# A nanobody against a Hoeflea DUF6455 protein

The target is a DUF6455 domain-containing protein from Hoeflea. Its binding site is almost entirely helical, with exposed hydrophobic side chains alongside polar and charged ones.

Target sequence: MSVLDIFSRLTQQADLMDAMMKKLGVADEMWKLPDHAGVLRRAANRCLMCDRPDACEHWLANEANPDEAPGFCRNHDLFERVLENMENEAQPVT

Starting nanobody: QWQLVESGGGLVQAGGSLRLSCTASGFSHPLSSMGWYRQTAGNEREWVAFINRFFAPFYADSVKGRFTISRDNAKNTVYLQMNSLKPEDTAVYYCAAAEGIGNPPIHWGQGTPVTVSS

In silico complex, binder last:
Amino acid sequence: MSVLDIFSRLTQQADLMDAMMKKLGVADEMWKLPDHAGVLRRAANRCLMCDRPDACEHWLANEANPDEAPGFCRNHDLFERVLENMENEAQPVT
Amino acid sequence: QWQLVESGGGLVQAGGSLRLSCTASGFSHPLSSMGWYRQTAGNEREWVAFINRFFAPFYADSVKGRFTISRDNAKNTVYLQMNSLKPEDTAVYYCAAAEGIGNPPIHWGQGTPVTVSS
Repeated sequence: MSVLDIFSRLTQQADLMDAMMKKLGVADEMWKLPDHAGVLRRAANRCLMCDRPDACEHWLANEANPDEAPGFCRNHDLFERVLENMENEAQPVT
Repeated sequence: QWQLVESGGGLVQAGGSLRLSCTASGFSHPLSSMGWYRQTAGNEREWVAFINRFFAPFYADSVKGRFTISRDNAKNTVYLQMNSLKPEDTAVYYCAAAEGIGNPPIHWGQGTPVTVSS
């Protein structure tokens, strides 16, 4: 595997995960997590092991305002937990 | 102008450890990926380990389990913790960085020599 191939794979992973996090609206919240480096590293490793990058690209291009992470995404449960946490924090104190 | 400054090389006995650092400055955007090559006498440069801005690592089989790459995005610094060093790890280690998006240019440092004696 050439160095250009390695950089291409790492860049693709970063671009797809960044776009997914932004489209779901979880990016800022995930970067604020106390252990964000560990959480993001594990999430990124799931993306590198993913055999569905074309499905990810297609979903990103065609979903306008998703209310949940796609079912094929290996980070689905992670993203859903972050979304749930954000919804709980957004509730007014009553 | 951009700059990549390596440090941490030296002479160490087999079984020992070294930690390499490389700090990037003068880039207008966060670096997409950072990592390390090495070159032994008479050979082409071989990649060792790379890490992207989401901390995803990629290791050559020859160093897997012995070397750990890590990154501090705030400092634009990449580290290579080299444990259980072998004489075969003797090389000049070069920091490398890729900017931005798509097929970014790859930038290289001047190299830091590592010698592992038996």

All structures and binding effects here come from computation rather than measurement. Residues are numbered sequentially along each chain, not by an antibody scheme. Every mutation is in the binder, whose three binding loops are called CDRs. Each variant is built on and compared with the reference, the best design so far.

## The CDR2 tip and nearby loops

Is the I51M/F54Y variant predicted to bind better than the starting reference, worse, or the same? Worse. Y54 keeps phenylalanine's place against target A14, M17, D18, M21, W31 and L40 and adds hydrogen bonds to target D18 and the R41 backbone. However, binder R53 loses its salt bridge to D18, perhaps through competition with the new hydroxyl. I51M also removes a glancing contact with target L10, so either mutation could be responsible.

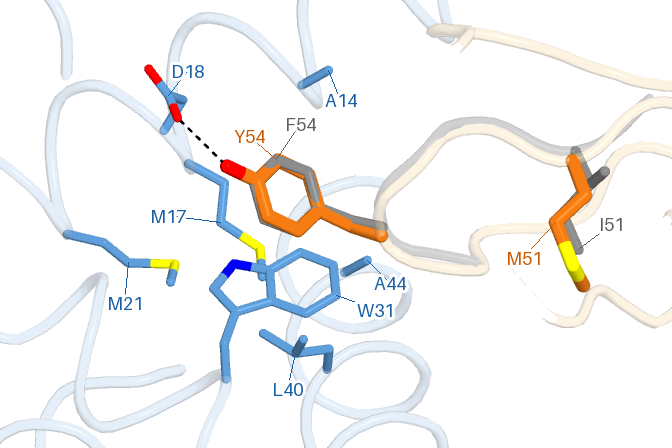
F54Y and I51M with target M17, D18, M21, W31 and L40, showing old side chains in gray, new ones in orange and target residues in blue. Dashes in these pictures mark polar contacts in a single prediction; a bond that most other predictions lack is treated as absent in the text.

Where does F55L/G102A land relative to the reference? Far below it, in the prediction. Binder F55 rests against target W31, A37 and L40, whereas leucine offers only a backbone hydrogen bond to target R41. Position 102 loses its faint contact with target T11. The missing ring is a plausible cause, though this pair does not isolate it.

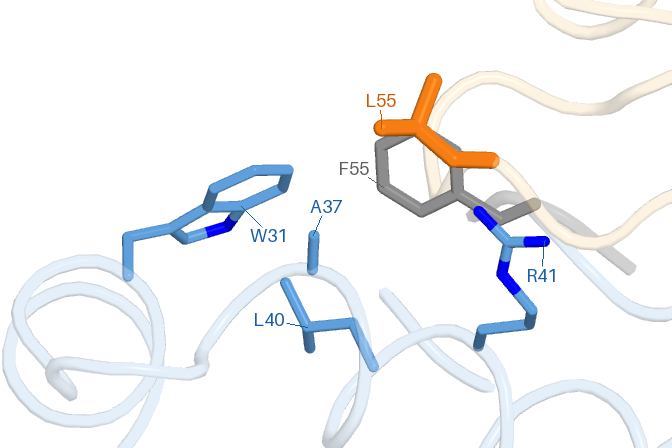
F55L beside target W31, A37, L40 and R41.

Does predicted binding get worse or better with S32L/I101Q? Most likely neither. Binder L32 reaches target T11 and A14, where serine only grazed T11. Meanwhile, position 101 loses its light contact with target D15, and binder R53 loses its salt bridge there. These changes may cancel, and neither mutation is kept.

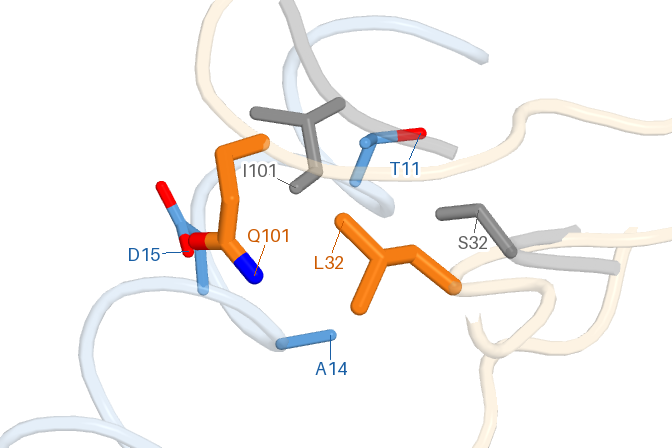
S32L and I101Q with target T11, A14 and D15.

Say we put S32D and R53N into the binder: gain, loss, or no real change? A large predicted loss. The variant cannot be placed reliably on the target, so its contacts are unknown. Asparagine lacks the charge behind R53's salt bridges to target D15 and D18, and aspartate adds a negative charge nearby. Both plausibly suit this acidic patch poorly.

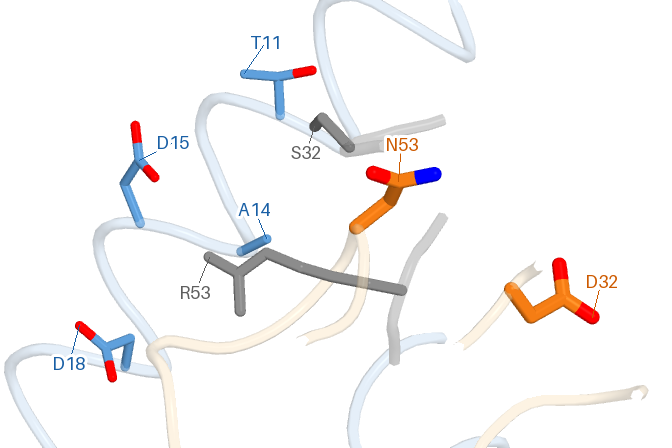
R53N and S32D with target T11, A14, D15 and D18.

## Along the target's helices

Is A56P/A98Q expected to hold the target more firmly than the reference does? No, less firmly. Binder Q98 keeps alanine's contact with target F7 and adds hydrogen bonds to S8 and T11, while binder P56 meets target R41. Yet the pose shifts, and binder R53 loses target D15 and sits near the like-charged K22. That disturbance may outweigh the new contacts.

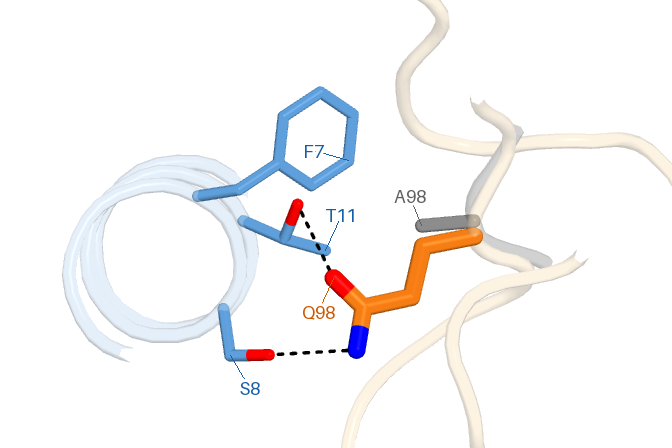
A98Q with target F7, S8 and T11, the old binder overlaid on the new pose.

Is S32A/S33R better, worse, or the same for predicted binding? Far worse, with no dependable bound structure. In the reference, binder S33 lies against target F7, and S32 skims T11. A long, charged arginine may not fit beside that ring, though its effect cannot be separated from that of S32A.

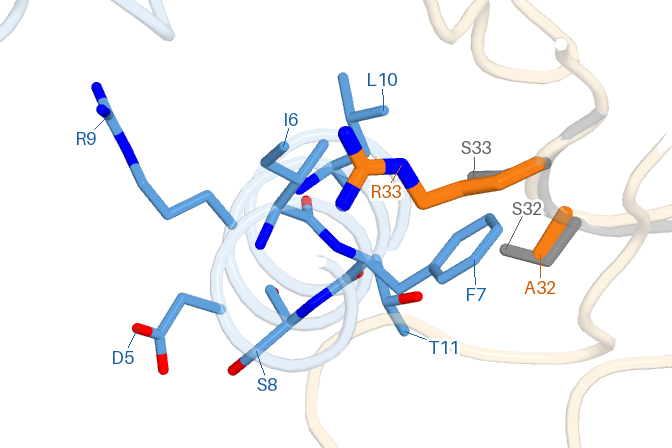
S33R and S32A overlaid on the earlier pose, near target F7, L10 and T11.

Where does F55L alone land relative to the reference? Far below it in predicted binding. Of phenylalanine's target partners W31, A37 and L40, leucine retains only A37, and binder N52 also loses its packing against target L10. This mutation is damaging even without G102A. Hydrophobicity alone seems insufficient here, probably because it takes a broad ring to span the patch.

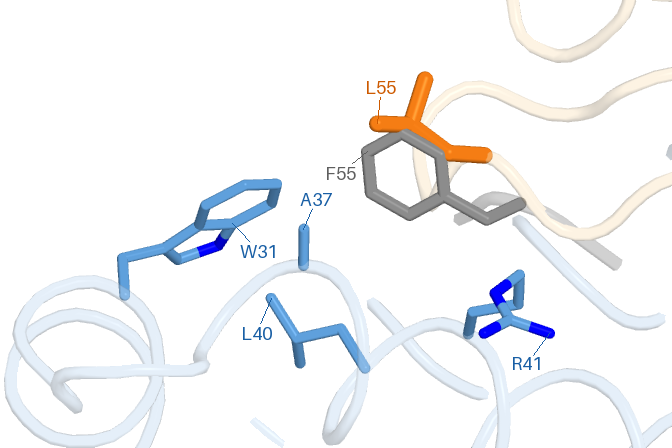
F55L with target W31, A37, L40 and R41.

Does modelled binding get worse or better with F58L/G102P? Much worse, most likely. Binder position 58 trades target I6 for L10, and position 102 no longer brushes target T11. The binder shifts, separating its R53 from target D15 and its F54 from target M21. Either the lost ring or proline's backbone constraint could cause this.

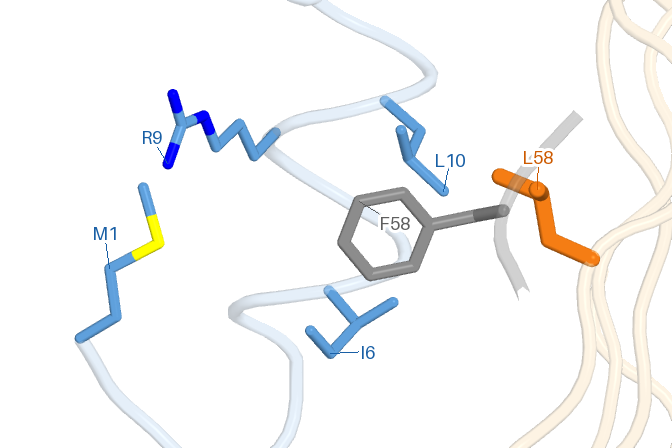
F58L among target M1, I6, R9 and L10.

Suppose we introduce S28T and A56P: gain, loss, or no real change? A large computed loss, and the binder's placement becomes uncertain. In the reference, S28 has no stable target contact, while A56 lies just within reach of target L10, A44, N45 and L48. Both variants containing P56 fall behind, suggesting that proline strains CDR2, though neither tests it alone.

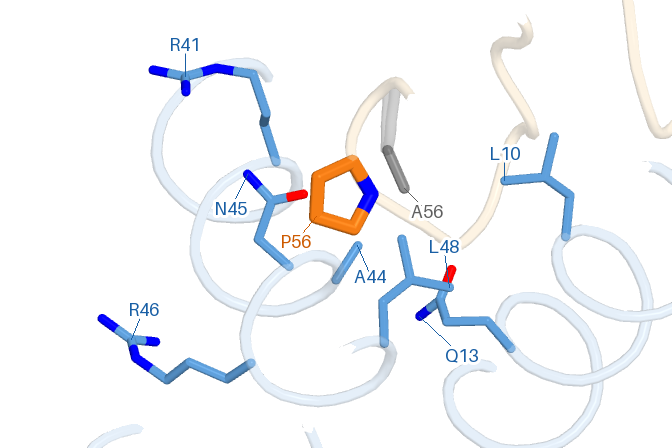
A56P overlaid on the earlier pose, near target L10, R41, A44, N45 and L48.

Is F58E predicted to leave the target more firmly bound? No, far less firmly. Binder F58 lies against target I6, and the glutamate variant yields no trustworthy pose. Replacing the ring with a charge probably removes useful packing and puts a water-loving group beside a nonpolar surface.

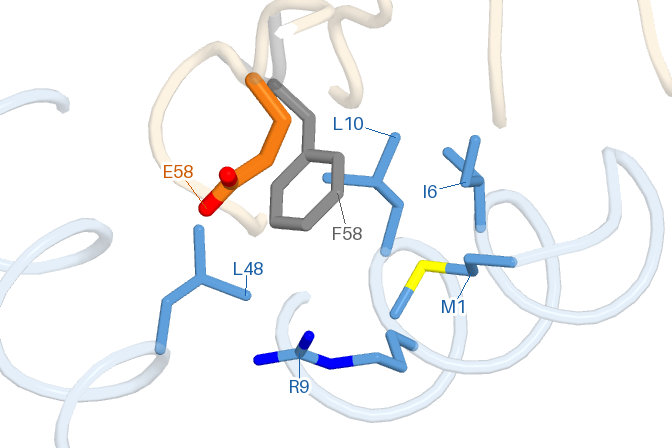
F58E overlaid on the earlier pose, near target M1, I6, R9 and L10.

Is F55I/I101K predicted to be better than the reference, worse, or the same? Worse. Binder I55 makes none of phenylalanine's contacts, and K101 only skims target D15, as isoleucine did, forming no salt bridge. The pose shifts, and binder F58 leaves target I6. This fits a preference for a ring at 55, although lysine's share is unknown.

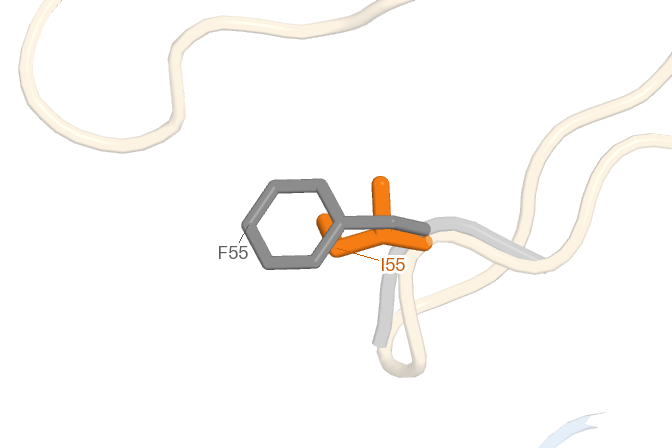
F55I, with the old binder overlaid on the new pose.

## CDR2 and the adjoining CDR1 positions

Where does R53Y/A56Y land relative to the reference? Above it in predicted binding, and it becomes the new reference. Binder Y56 fills out alanine's marginal contacts, lying against target N45 and L48 and hydrogen-bonding to N45. Binder Y53 meets target W31 but gives up the salt bridges to D15 and D18. The added reach at 56 may offset that sacrifice, but the result belongs to the pair.

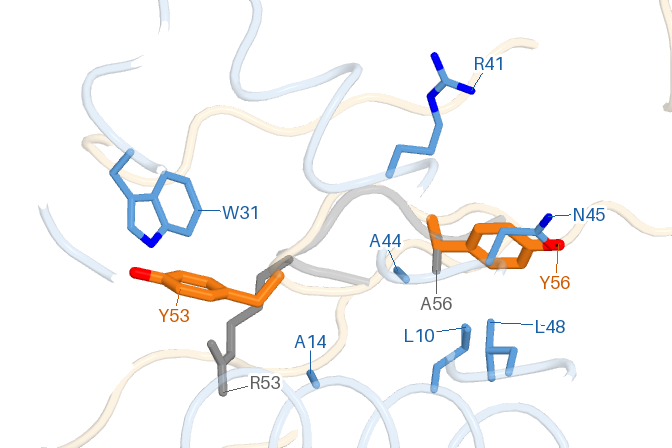
A56Y and R53Y with target W31, A44, N45 and L48.

Does predicted binding get worse or better with N52L/Y56A? Much worse, most likely, and no reliable pose emerges. In the reference, N52 hydrogen-bonds to target Q13 and the L10 backbone, which a leucine side chain cannot do. Alanine at 56 also lacks tyrosine's reach toward target N45 and L48. Both losses may matter.

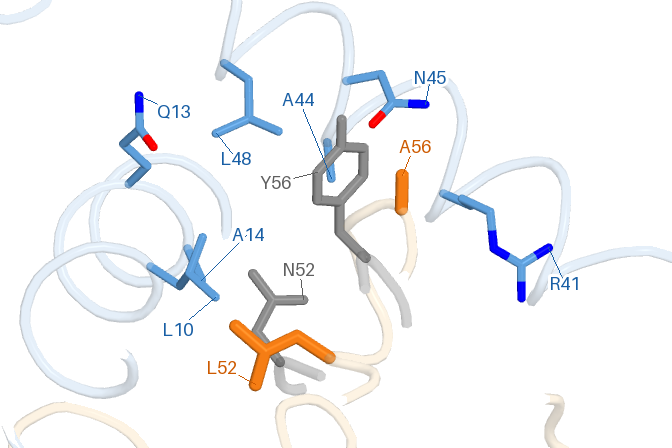
Y56A and N52L with target L10, Q13, N45 and L48.

Say we make M34R and F50L: gain, loss, or no real change? A large predicted loss. Binder F50 covers target V3, I6 and F7, whereas leucine meets F7 and L10. Binder N52 also loses its bond to the target L10 backbone. R34 only grazes target F7, and since the methionine it replaces usually points into a nanobody's core, its charge may disturb the fold.

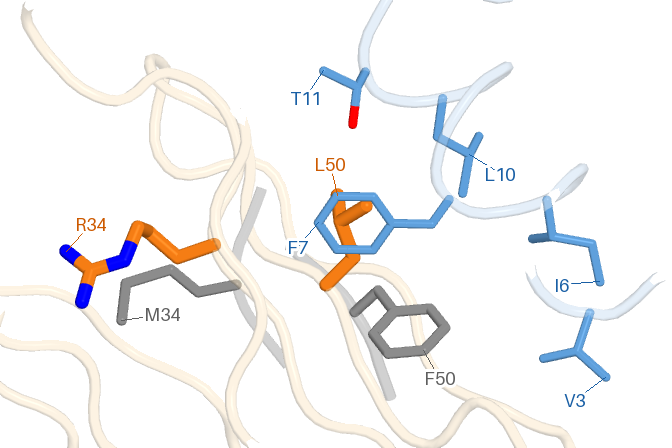
F50L and M34R with target V3, I6, F7 and L10.

Is S32E/G100A expected to grip the target more firmly? No, far less firmly, and its bound arrangement is unresolved. In the current reference, S32 touches target T11 and hydrogen-bonds to D15, which glutamate could repel. Binder G100 lies near the same residues, and alanine could crowd them or restrict the loop.

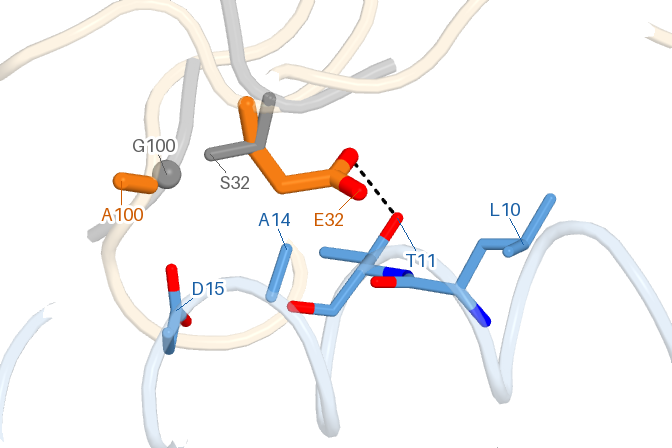
S32E and G100A with target L10, T11, A14 and D15.

Is S33A/Y53R better, worse, or the same for predicted binding? Better, so both mutations join Y56 in the new reference. Binder R53 leaves target W31 and recovers the salt bridges to D15 and D18. Binder A33 gives up serine's hydrogen bonds to target T11 but nestles against F7 and L10. Charge pairing and a small nonpolar fit may both contribute.

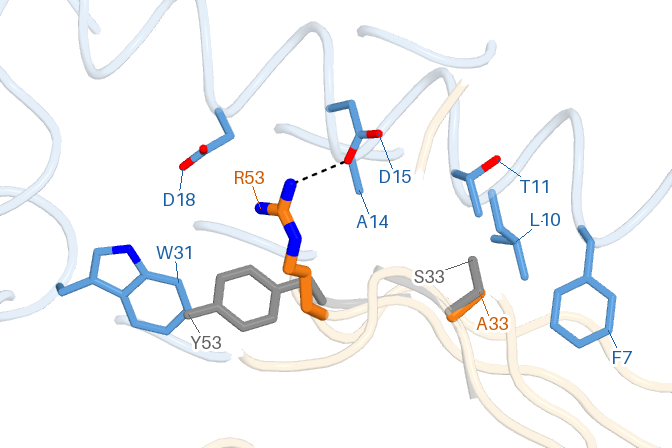
S33A and Y53R with target F7, L10, T11, D15, D18 and W31.

## Around target F7 and T11

Where does I101F land relative to the reference? Above it, as modelled, and it becomes the reference. Isoleucine lies against target Q12 and D15, while phenylalanine spreads over S8, T11 and Q12, keeping the backbone hydrogen bond to D15. Binder P105 now meets target L4 and F7, as binder I106 leaves F7. The ring probably helps by covering more helix and reseating CDR3.

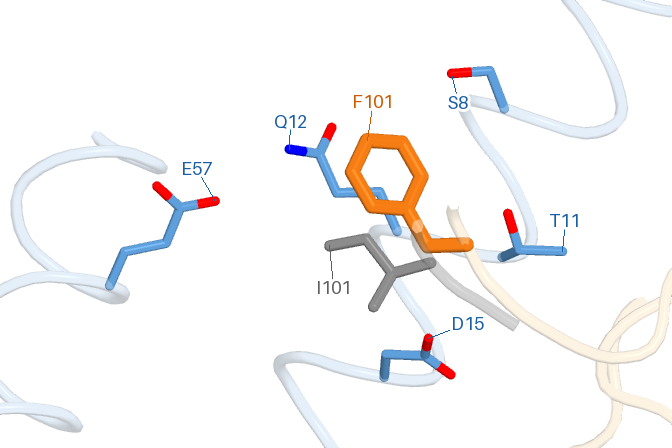
I101F with target S8, T11, Q12 and D15.

Does predicted binding get worse or better with A33L? Much worse, most likely, so alanine stays. Leucine keeps target F7 and L10 and adds T11. However, binder W47 loses its hydrogen bond to the target M1 backbone, and binder F50 and N52 lose packing against target I6 and L10, respectively. The extra bulk appears to unseat its neighbors, consistent with the S33R-containing variant.

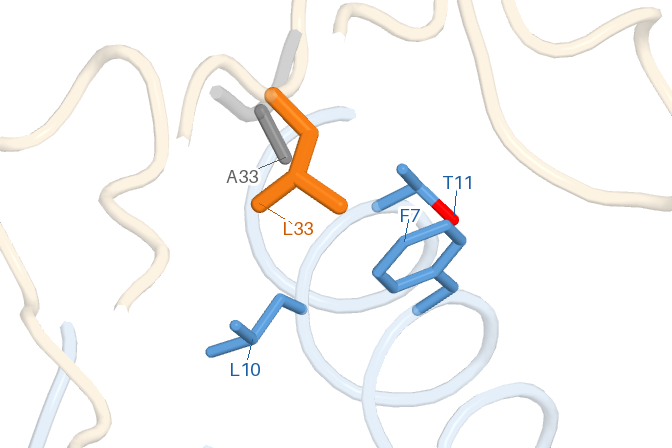
A33L with target F7, L10 and T11.

## The whole interface

The best design carries S33A, A56Y and I101F. It is predicted to bind far better than the start, with a confidently modelled interface.

Its sequence: QWQLVESGGGLVQAGGSLRLSCTASGFSHPLSAMGWYRQTAGNEREWVAFINRFFYPFYADSVKGRFTISRDNAKNTVYLQMNSLKPEDTAVYYCAAAEGFGNPPIHWGQGTPVTVSS

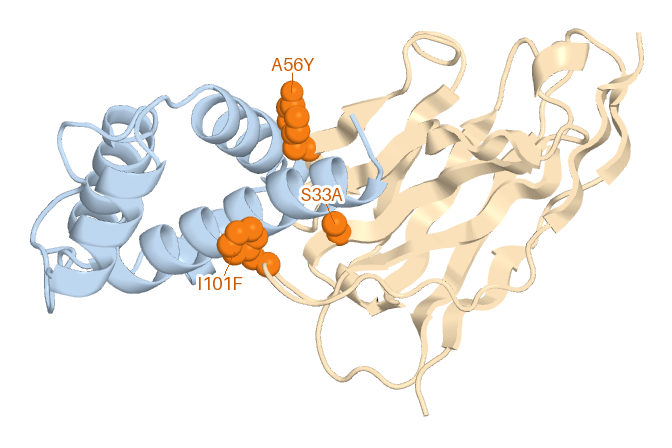
The whole complex, with the target pale blue, the binder pale orange and the S33A, A56Y and I101F side chains as orange spheres.

The predictions favor aromatic side chains spread along this target's helices. Binder F50 and F58 cover the patch around target I6, F54 sits among target M17, M21, W31 and L40, and F55 spans target W31 and A37. Binder Y56 reaches target N45 and L48, and F101 covers target S8, T11 and Q12. Single mutations support the rings at 55, 58 and 101, while the evidence for the others comes from pairs.

Among these rings, the favored binder has a small residue at 33 against target F7 and L10, a hydrogen-bonding asparagine at 52, and arginine at 53 facing target D15 and D18, though tyrosine is tolerated there alongside Y56.

The predictions argue most directly against bulk at binder position 33, leucine at 55 and glutamate at 58. Paired mutations also caution against acids at 32, charge at 34, leucine at 50 or 52, and proline at 56. A new contact seems worthwhile mainly when the surrounding interface can accommodate it.